Scientist: The target is a Hahella protein described as required for attachment to host cells, and the site is a strand with neighbouring loops and helices. The binder is a nanobody, and both chains are numbered sequentially.

Target: MTTWVLAADTTHARLFSCDTPKGALQELETLTHPINRLMEQKIVSDRNGGMMNGSGNHSYGEADRKKHEEVERFAKRVNERLNEGLNKKQYDKLYILSEPTFLGVLRRQMNSNVRHCVAAEVDKNLTVHPVKDIRGHLPDYL

Starting nanobody: QVQLQESGGGLVQPGGSLRLSCAASGTNYTRSEMGWYRQAPGKERELVASIGVYGGPNYAESVEGRFTISRDNVKNTLYLQMNSLKPEDTAMYYCRDEFYGSWGQGTQVTVSS

This is the structural model for those sequences.
Amino acid sequence: MTTWVLAADTTHARLFSCDTPKGALQELETLTHPINRLMEQKIVSDRNGGMMNGSGNHSYGEADRKKHEEVERFAKRVNERLNEGLNKKQYDKLYILSEPTFLGVLRRQMNSNVRHCVAAEVDKNLTVHPVKDIRGHLPDYL
Amino acid sequence: QVQLQESGGGLVQPGGSLRLSCAASGTNYTRSEMGWYRQAPGKERELVASIGVYGGPNYAESVEGRFTISRDNVKNTLYLQMNSLKPEDTAMYYCRDEFYGSWGQGTQVTVSS
């Protein structure tokens, strides 16, 4: 019986396994989403170029749409990885600890086979936390 | 912390039906697997049915085909529809949150002629 734990936000997804119910988490991998450097440069340029003390909201609609598209793409990568692990029978139980926005996107995209393995979803961003702290947010018996 | 409150128990004749409810409160950030358990006099508490976050019910062999577990994630309520009840189903019924390990106070189901 192997449990997987996903700790994720819109830019990082850390994947862990636990082979015994009371065991420690073993980190398997981290998926990361590239920062959109052009989008960051455009935001800074709008601030510096504006006579409104750089407080303008120029192009935020386009930037918001592109950010949403990148979040959707990253969530797709994460869900594909969860599905691959399930198809390879690498886990039979899954805990998801995720930043609230990203959890919503993951939830919408998740296929039914992975859904059946989800033991709990926790609306918390723990991606930057030590593995022992992440373990402490889970039940004593996984 | 999660608080669980069962309701819907009662006295019923063999072959009858009951619908149990379990209202959950106090967990805004967690959705988890839930279960119905029962404890008959002189026996240990046993799992009757469980259901995952997204469905996928499981049943004890003794109740399969007669009981149906379901959940409403909007109302945070767990249900157990019990049909074709037998005297052997007489027990205190408890719901459980499998993430927190929390129990409700129970609701009595009595099946007698």

How do they meet?

Colleague: All structures and binding effects here are computed predictions, not measurements. In CDR1, the binder's Tyr29, Arg31 and Glu33 form backbone hydrogen bonds with the target's Asp123, Glu121 and Ala119, respectively. In CDR2, Val53 rests on target Val118, while Tyr54 lies against Arg107, Arg115 and Val118 and hydrogen-bonds to Glu121. In CDR3, Phe99 sits in a largely nonpolar target patch: Tyr95, Ala120, Val122, Leu138 and Pro139.

Scientist: What happens with the binder mutations E33V and F99V?

Colleague: The pair is predicted to be strongly deleterious, leaving no reliable pose. Valine is probably too short to cover the patch under Phe99, though the change at Glu33 could also contribute.

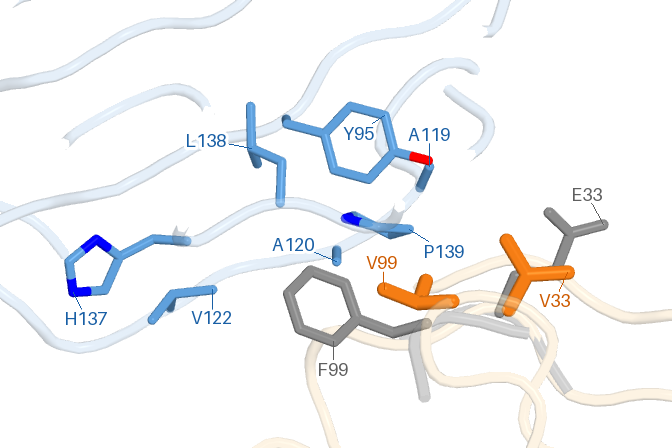
F99V and E33V are overlaid on the earlier pose near Tyr95, Ala119 and Val122, with old side chains gray, new ones orange and target residues blue. Here and below, any dashes link polar atoms that lie close in one sampled model; the text goes by what most predictions agree on, which may be fewer bonds.

Scientist: What about Y29M, R31V, Y54L and G56N?

Colleague: This design is also predicted to be strongly deleterious, and its placement is uncertain. It removes the ring lying on target Asp123 and the ring that hydrogen-bonds to Glu121. Binder Gly56 has no lasting contact to lose, but the four effects cannot be separated.

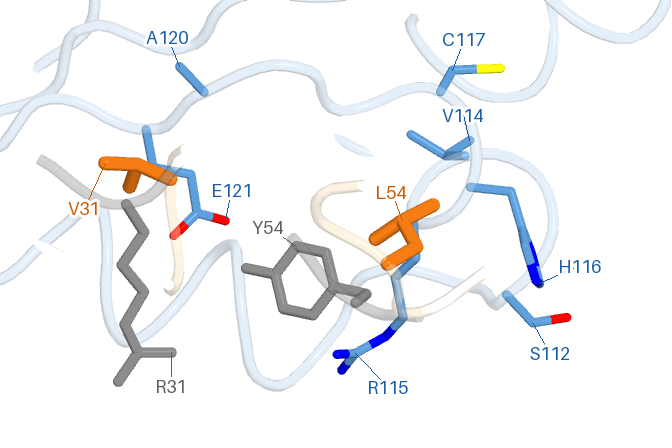
Y54L and R31V are overlaid on the earlier pose near target Arg115, His116 and Glu121.

Scientist: And Y54L with only S32V?

Colleague: The predicted effect is strongly deleterious, with no dependable binding mode. Binder Ser32 only grazes target Ala119 and Ala120, so suspicion falls on leucine, which lacks both tyrosine's flat face and its hydroxyl.

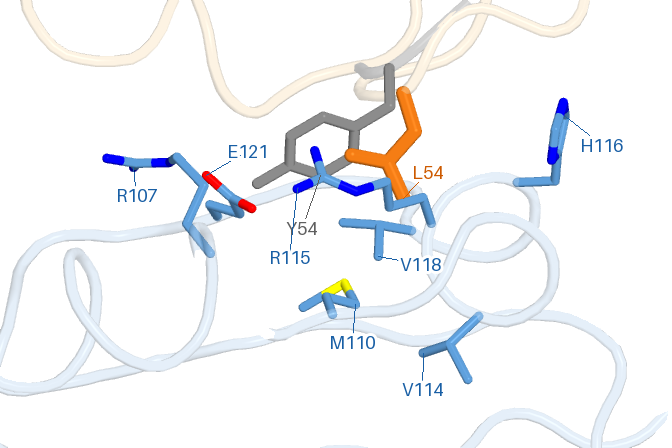
Y54L is overlaid on the earlier pose beside target Arg107, Arg115, Val118 and Glu121.

Scientist: How do Y29F and Y54D fare?

Colleague: They are predicted to be strongly deleterious, and the complex is poorly defined. Phe29 keeps a ring, making Asp54 the more drastic change. It might suit the target's arginines, but it offers little packing surface and could repel Glu121.

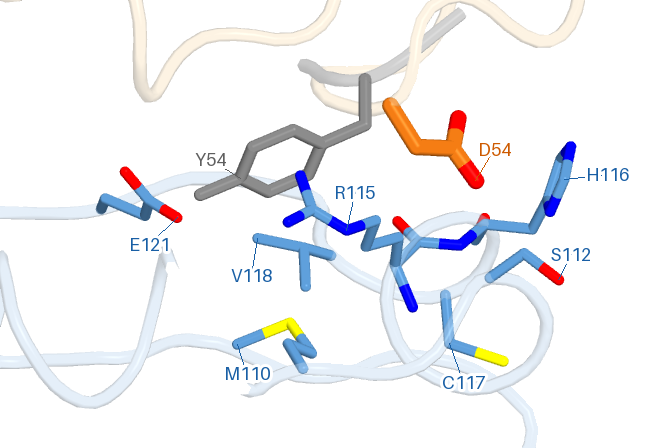
Y54D is overlaid on the earlier pose near target Arg115, Val118 and Glu121.

Scientist: Suppose the design has Y29D, T30R, S32D and Y54F.

Colleague: That combination is predicted to be strongly deleterious, again without a trustworthy pose. Phe54 lacks the hydroxyl that can bond to target Glu121, and three new charges enter CDR1 along the target strand. Either could be responsible.

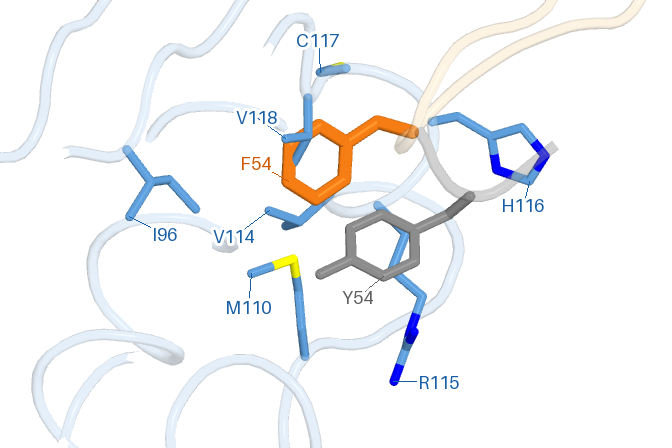
Y54F is overlaid on the earlier pose near target Arg115, His116 and Val118.

Scientist: What do Y29S, T30V and G52T do?

Colleague: Together they are predicted to be beneficial, and this design becomes the running best. Ser29 gives up the ring's contact with target Asp123 but keeps the backbone bond. Val30 rests against Val122, which threonine only brushed. Where glycine made no stable contact, Thr52 hydrogen-bonds to the backbone of target His116 and leans on His116 and Val118. Binder Val53 also gains a backbone bond to Val118 and contact with Ala120. The three mutations seem to seat both loops more closely.

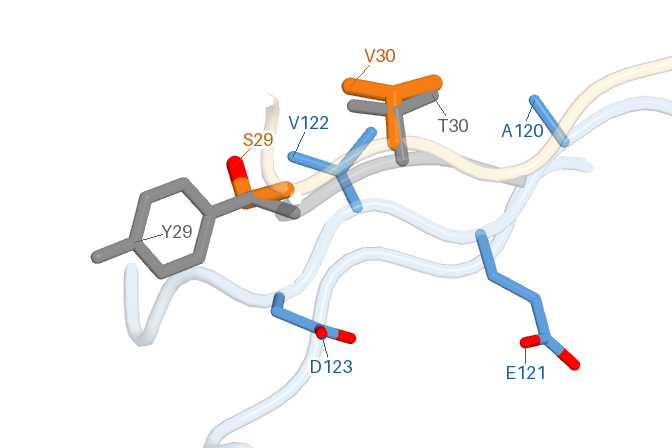
Y29S and T30V are shown beside target Glu121, Val122 and Asp123.

Scientist: On that running best, what about E33M and G55N?

Colleague: The design is predicted to be deleterious. Met33 keeps glutamate's backbone bond and packing with target Ala119, while Asn55 loses glycine's faint contact with His116. Such small differences explain little, although the loop may need glycine's backbone freedom.

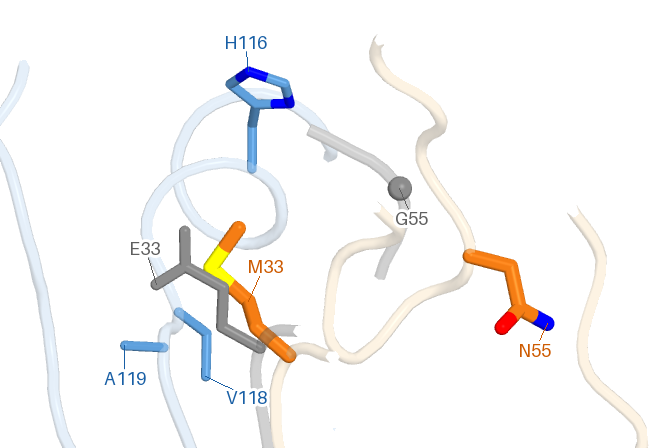
E33M and G55N are shown with target His116, Val118 and Ala119.

Scientist: And E33M paired with Y100F?

Colleague: This pairing is predicted to be beneficial, and both mutations join the running best. The contacts don't show why: Met33 meets target Ala119 as glutamate did, and neither ring at binder position 100 consistently touches the target. Since E33M appears in both designs, G55N may be the earlier liability, Y100F may help here, or both.

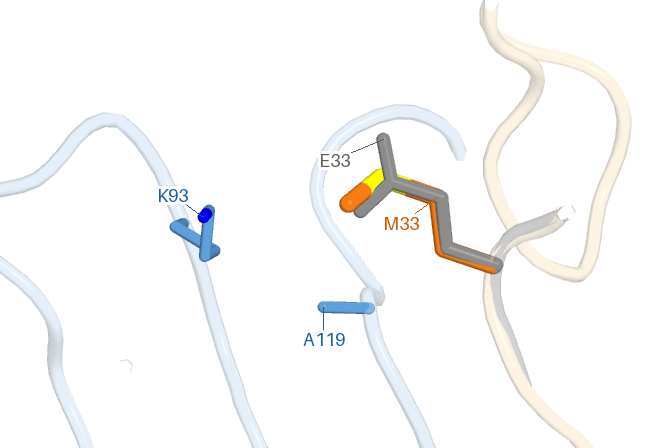
E33M is shown near target Lys93 and Ala119.

Scientist: What comes of T52Q, Y54F, G55N and E98D?

Colleague: The outcome is predicted to be strongly deleterious. Gln52 loses threonine's hold on target His116 and Val118. Phe54 retains the ring's packing but loses the hydrogen bonds that Tyr54 makes to Arg107 and Glu121 in the running best. Asp98 loses a marginal contact with Pro139, and binder Met33 and Val53 lose their backbone bonds. New links, from Asn55 to His116 and from Arg31 to Glu121, apparently cannot compensate.

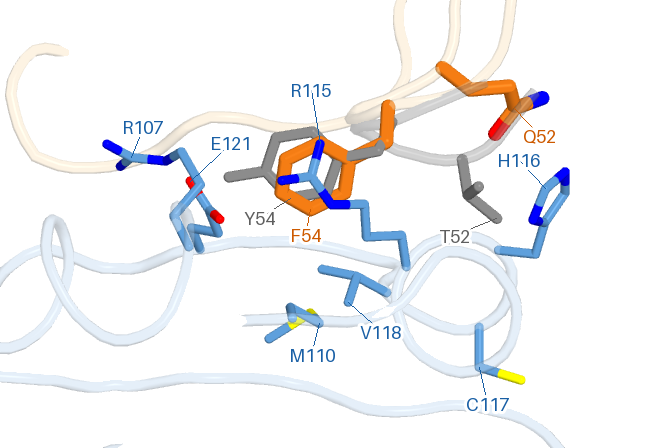
Y54F and T52Q are shown with target Arg107, His116, Val118 and Glu121.

Scientist: How about R31P and Y54W?

Colleague: These are predicted to be strongly deleterious. Proline has no amide hydrogen to donate, and Pro31 loses arginine's backbone bond to target Glu121. Trp54 covers the same residues as tyrosine without its hydrogen bonds. The pose shifts, and binder Ser29 loses its bond to Asp123, suggesting that strand pairing suffers beyond the mutated site.

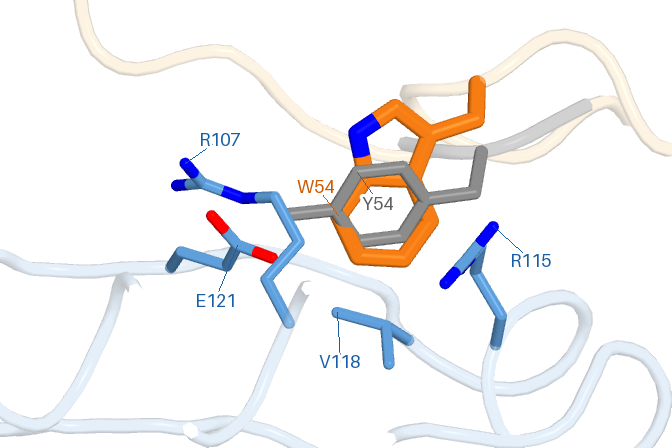
Y54W is shown against target Arg107, Arg115, Val118 and Glu121.

Scientist: What is the effect of S32G, G55K and F99Y?

Colleague: It is predicted to be strongly deleterious. Tyr99 gains a hydrogen bond to the backbone of target His137 but loses contact with Leu138. Lys55 now rests on His116, and Gly32 stays as peripheral as serine. Meanwhile binder Met33 detaches from Ala119 and Thr52 loses its hydrogen bond, so the new contacts may come at the expense of the overall fit.

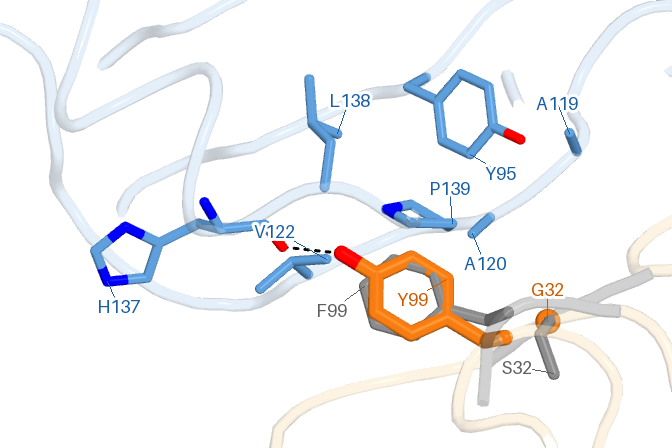
F99Y and S32G are shown with target Tyr95, Ala120, His137 and Leu138.

Scientist: And S29L, S32M, T52V and Y54K?

Colleague: The set is predicted to be strongly deleterious, with no convincing pose. Val52 has threonine's shape without the hydroxyl for bonding to target His116. Lys54 replaces a ring with a positive charge near Arg107 and Arg115. Both are plausible costs, though the bulkier CDR1 residues may matter too.

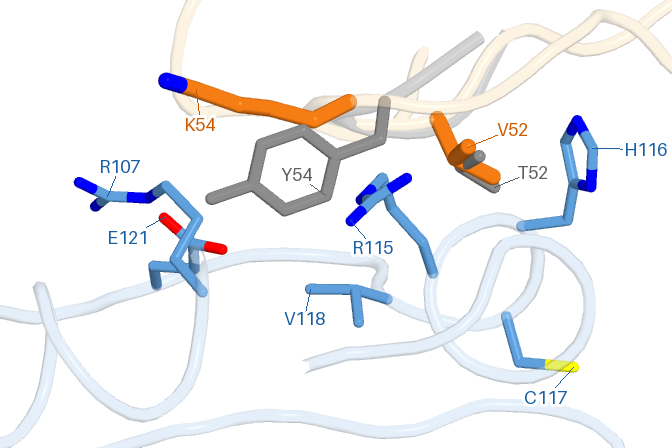
Y54K and T52V are overlaid on the earlier pose near target Arg107, Arg115, His116 and Glu121.

Scientist: Where do N28S, S29F, M33E and P57A lead?

Colleague: To a design where the change is predicted to be strongly deleterious. Phe29 keeps its backbone bond and adds packing on target Val122, Asp123 and Lys124. However, Ser28 loses a slight contact with Asp123, Glu33 keeps only its backbone bond to Ala119, and binder Thr52 lets go of His116 and Val118. Ala57, like proline, makes no lasting contact. Losing the CDR2 grip probably outweighs the extra CDR1 packing.

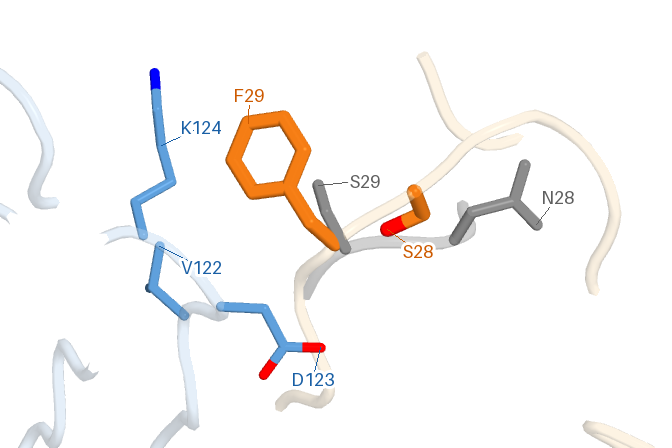
S29F and N28S are shown beside target Val122, Asp123 and Lys124.

Scientist: What about S29D, M34K, P57A and N58K?

Colleague: They are predicted to be beneficial, and all four enter the running best. Asp29 preserves serine's backbone bond to target Asp123, and the other three positions have no sustained target contact before or after. Binder Arg31 gains a salt bridge with Glu121 and, in this design, also pairs with Asp123. The mutations may act indirectly through loop shape or charge, but none can be credited alone.

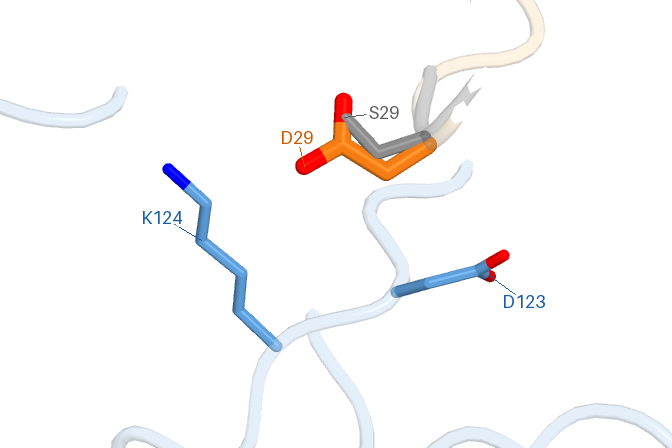
S29D is shown beside target Asp123 and Lys124.

Scientist: From there, what do S32R, G55A and F99Y give?

Colleague: Their effect is predicted to be strongly deleterious. Tyr99 again trades contact with target Leu138 for a bond to the His137 backbone. Arg32 still only skims the strand, and Ala55 loses the light touch on His116. Binder Asp29 loses its bond to Asp123 and Val30 leaves Val122. The added hydroxyl may disturb the ring's seating, but both F99Y designs also change positions 32 and 55.

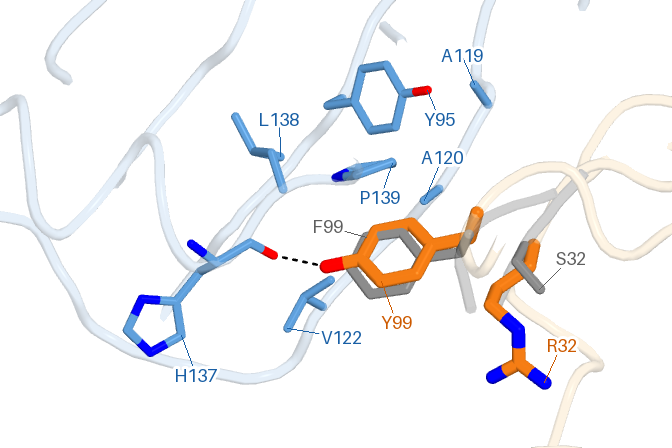
F99Y and S32R are shown with target Tyr95, Val122, His137 and Leu138.

Scientist: How do M33V, V53Y and F99L turn out?

Colleague: They are predicted to be strongly deleterious, and no clear pose emerges. Leu99 is hydrophobic but lacks the ring's broad face, Tyr53 may crowd the spot where valine meets target Val118 and Ala120, and Val33 shortens the side chain lying on Ala119.

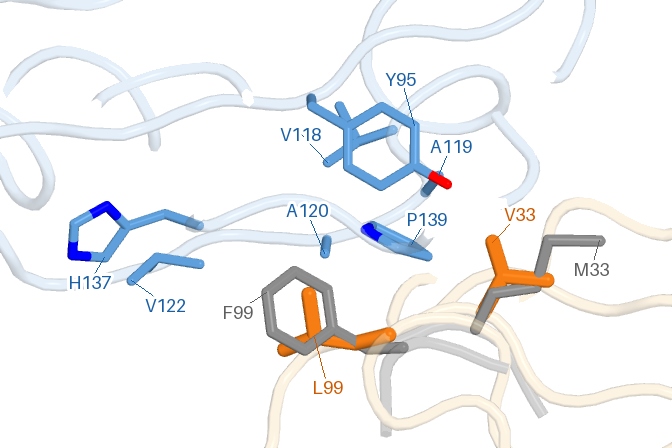
F99L and M33V are overlaid on the earlier pose near target Tyr95, Ala119, Val122 and Pro139.

Scientist: And N28P, R31I, M33P and G55D?

Colleague: This combination is predicted to be strongly deleterious. Ile31 keeps the backbone bond to target Glu121 and removes a positive charge near Arg107, but forfeits both salt bridges. Pro33 still touches Ala119 yet loses its backbone bond, as expected without an amide hydrogen. Pro28 remains peripheral, while Asp55 and Thr52 both lose touch with His116. Binder Asp29 also sits close to the like-charged Asp123, a possible further cost.

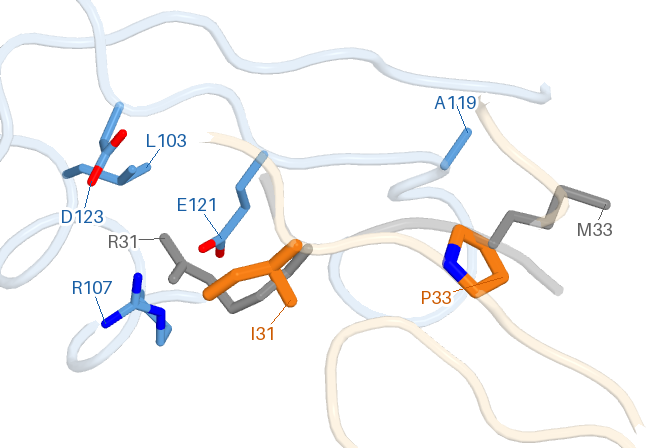
R31I and M33P are shown with target Arg107, Ala119, Glu121 and Asp123.

Scientist: Which design is best overall?

Colleague: The one carrying Y29D, T30V, E33M, M34K, G52T, P57A, N58K and Y100F. It is predicted to be far better than the start, with a confidently modelled interface.

Its sequence is: QVQLQESGGGLVQPGGSLRLSCAASGTNDVRSMKGWYRQAPGKERELVASITVYGGAKYAESVEGRFTISRDNVKNTLYLQMNSLKPEDTAMYYCRDEFFGSWGQGTQVTVSS

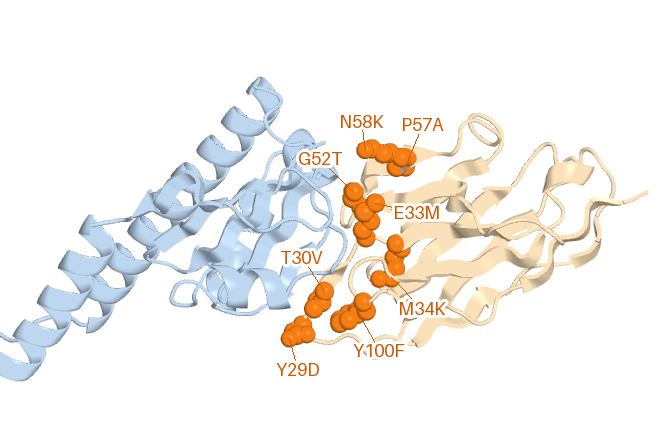
The whole final complex is shown with the target pale blue, the binder pale orange and side chains that differ from the start as orange spheres.

Scientist: So what does this target want from a binder?

Colleague: The predictions favor backbone pairing from binder positions 29, 31, 33 and 53 to target Asp123, Glu121, Ala119 and Val118. Along that stretch, they favor a small polar residue at 29, valine at 30 against Val122, arginine at 31 for the two acidic residues, and methionine at 33 over Ala119. In CDR2, they favor threonine at 52 for His116, a compact valine at 53, and tyrosine at 54, whose ring packs while its hydroxyl can bond to Arg107 and Glu121. The nonpolar patch around Tyr95 appears best served by Phe99.

They argue against proline at 31 or 33, against replacing Tyr54 or Phe99, and against gaining one contact while loosening Thr52 or the backbone pairing. Ser32 and Gly55 also look safest unchanged. Because every design combines mutations, these single-position preferences remain inferences.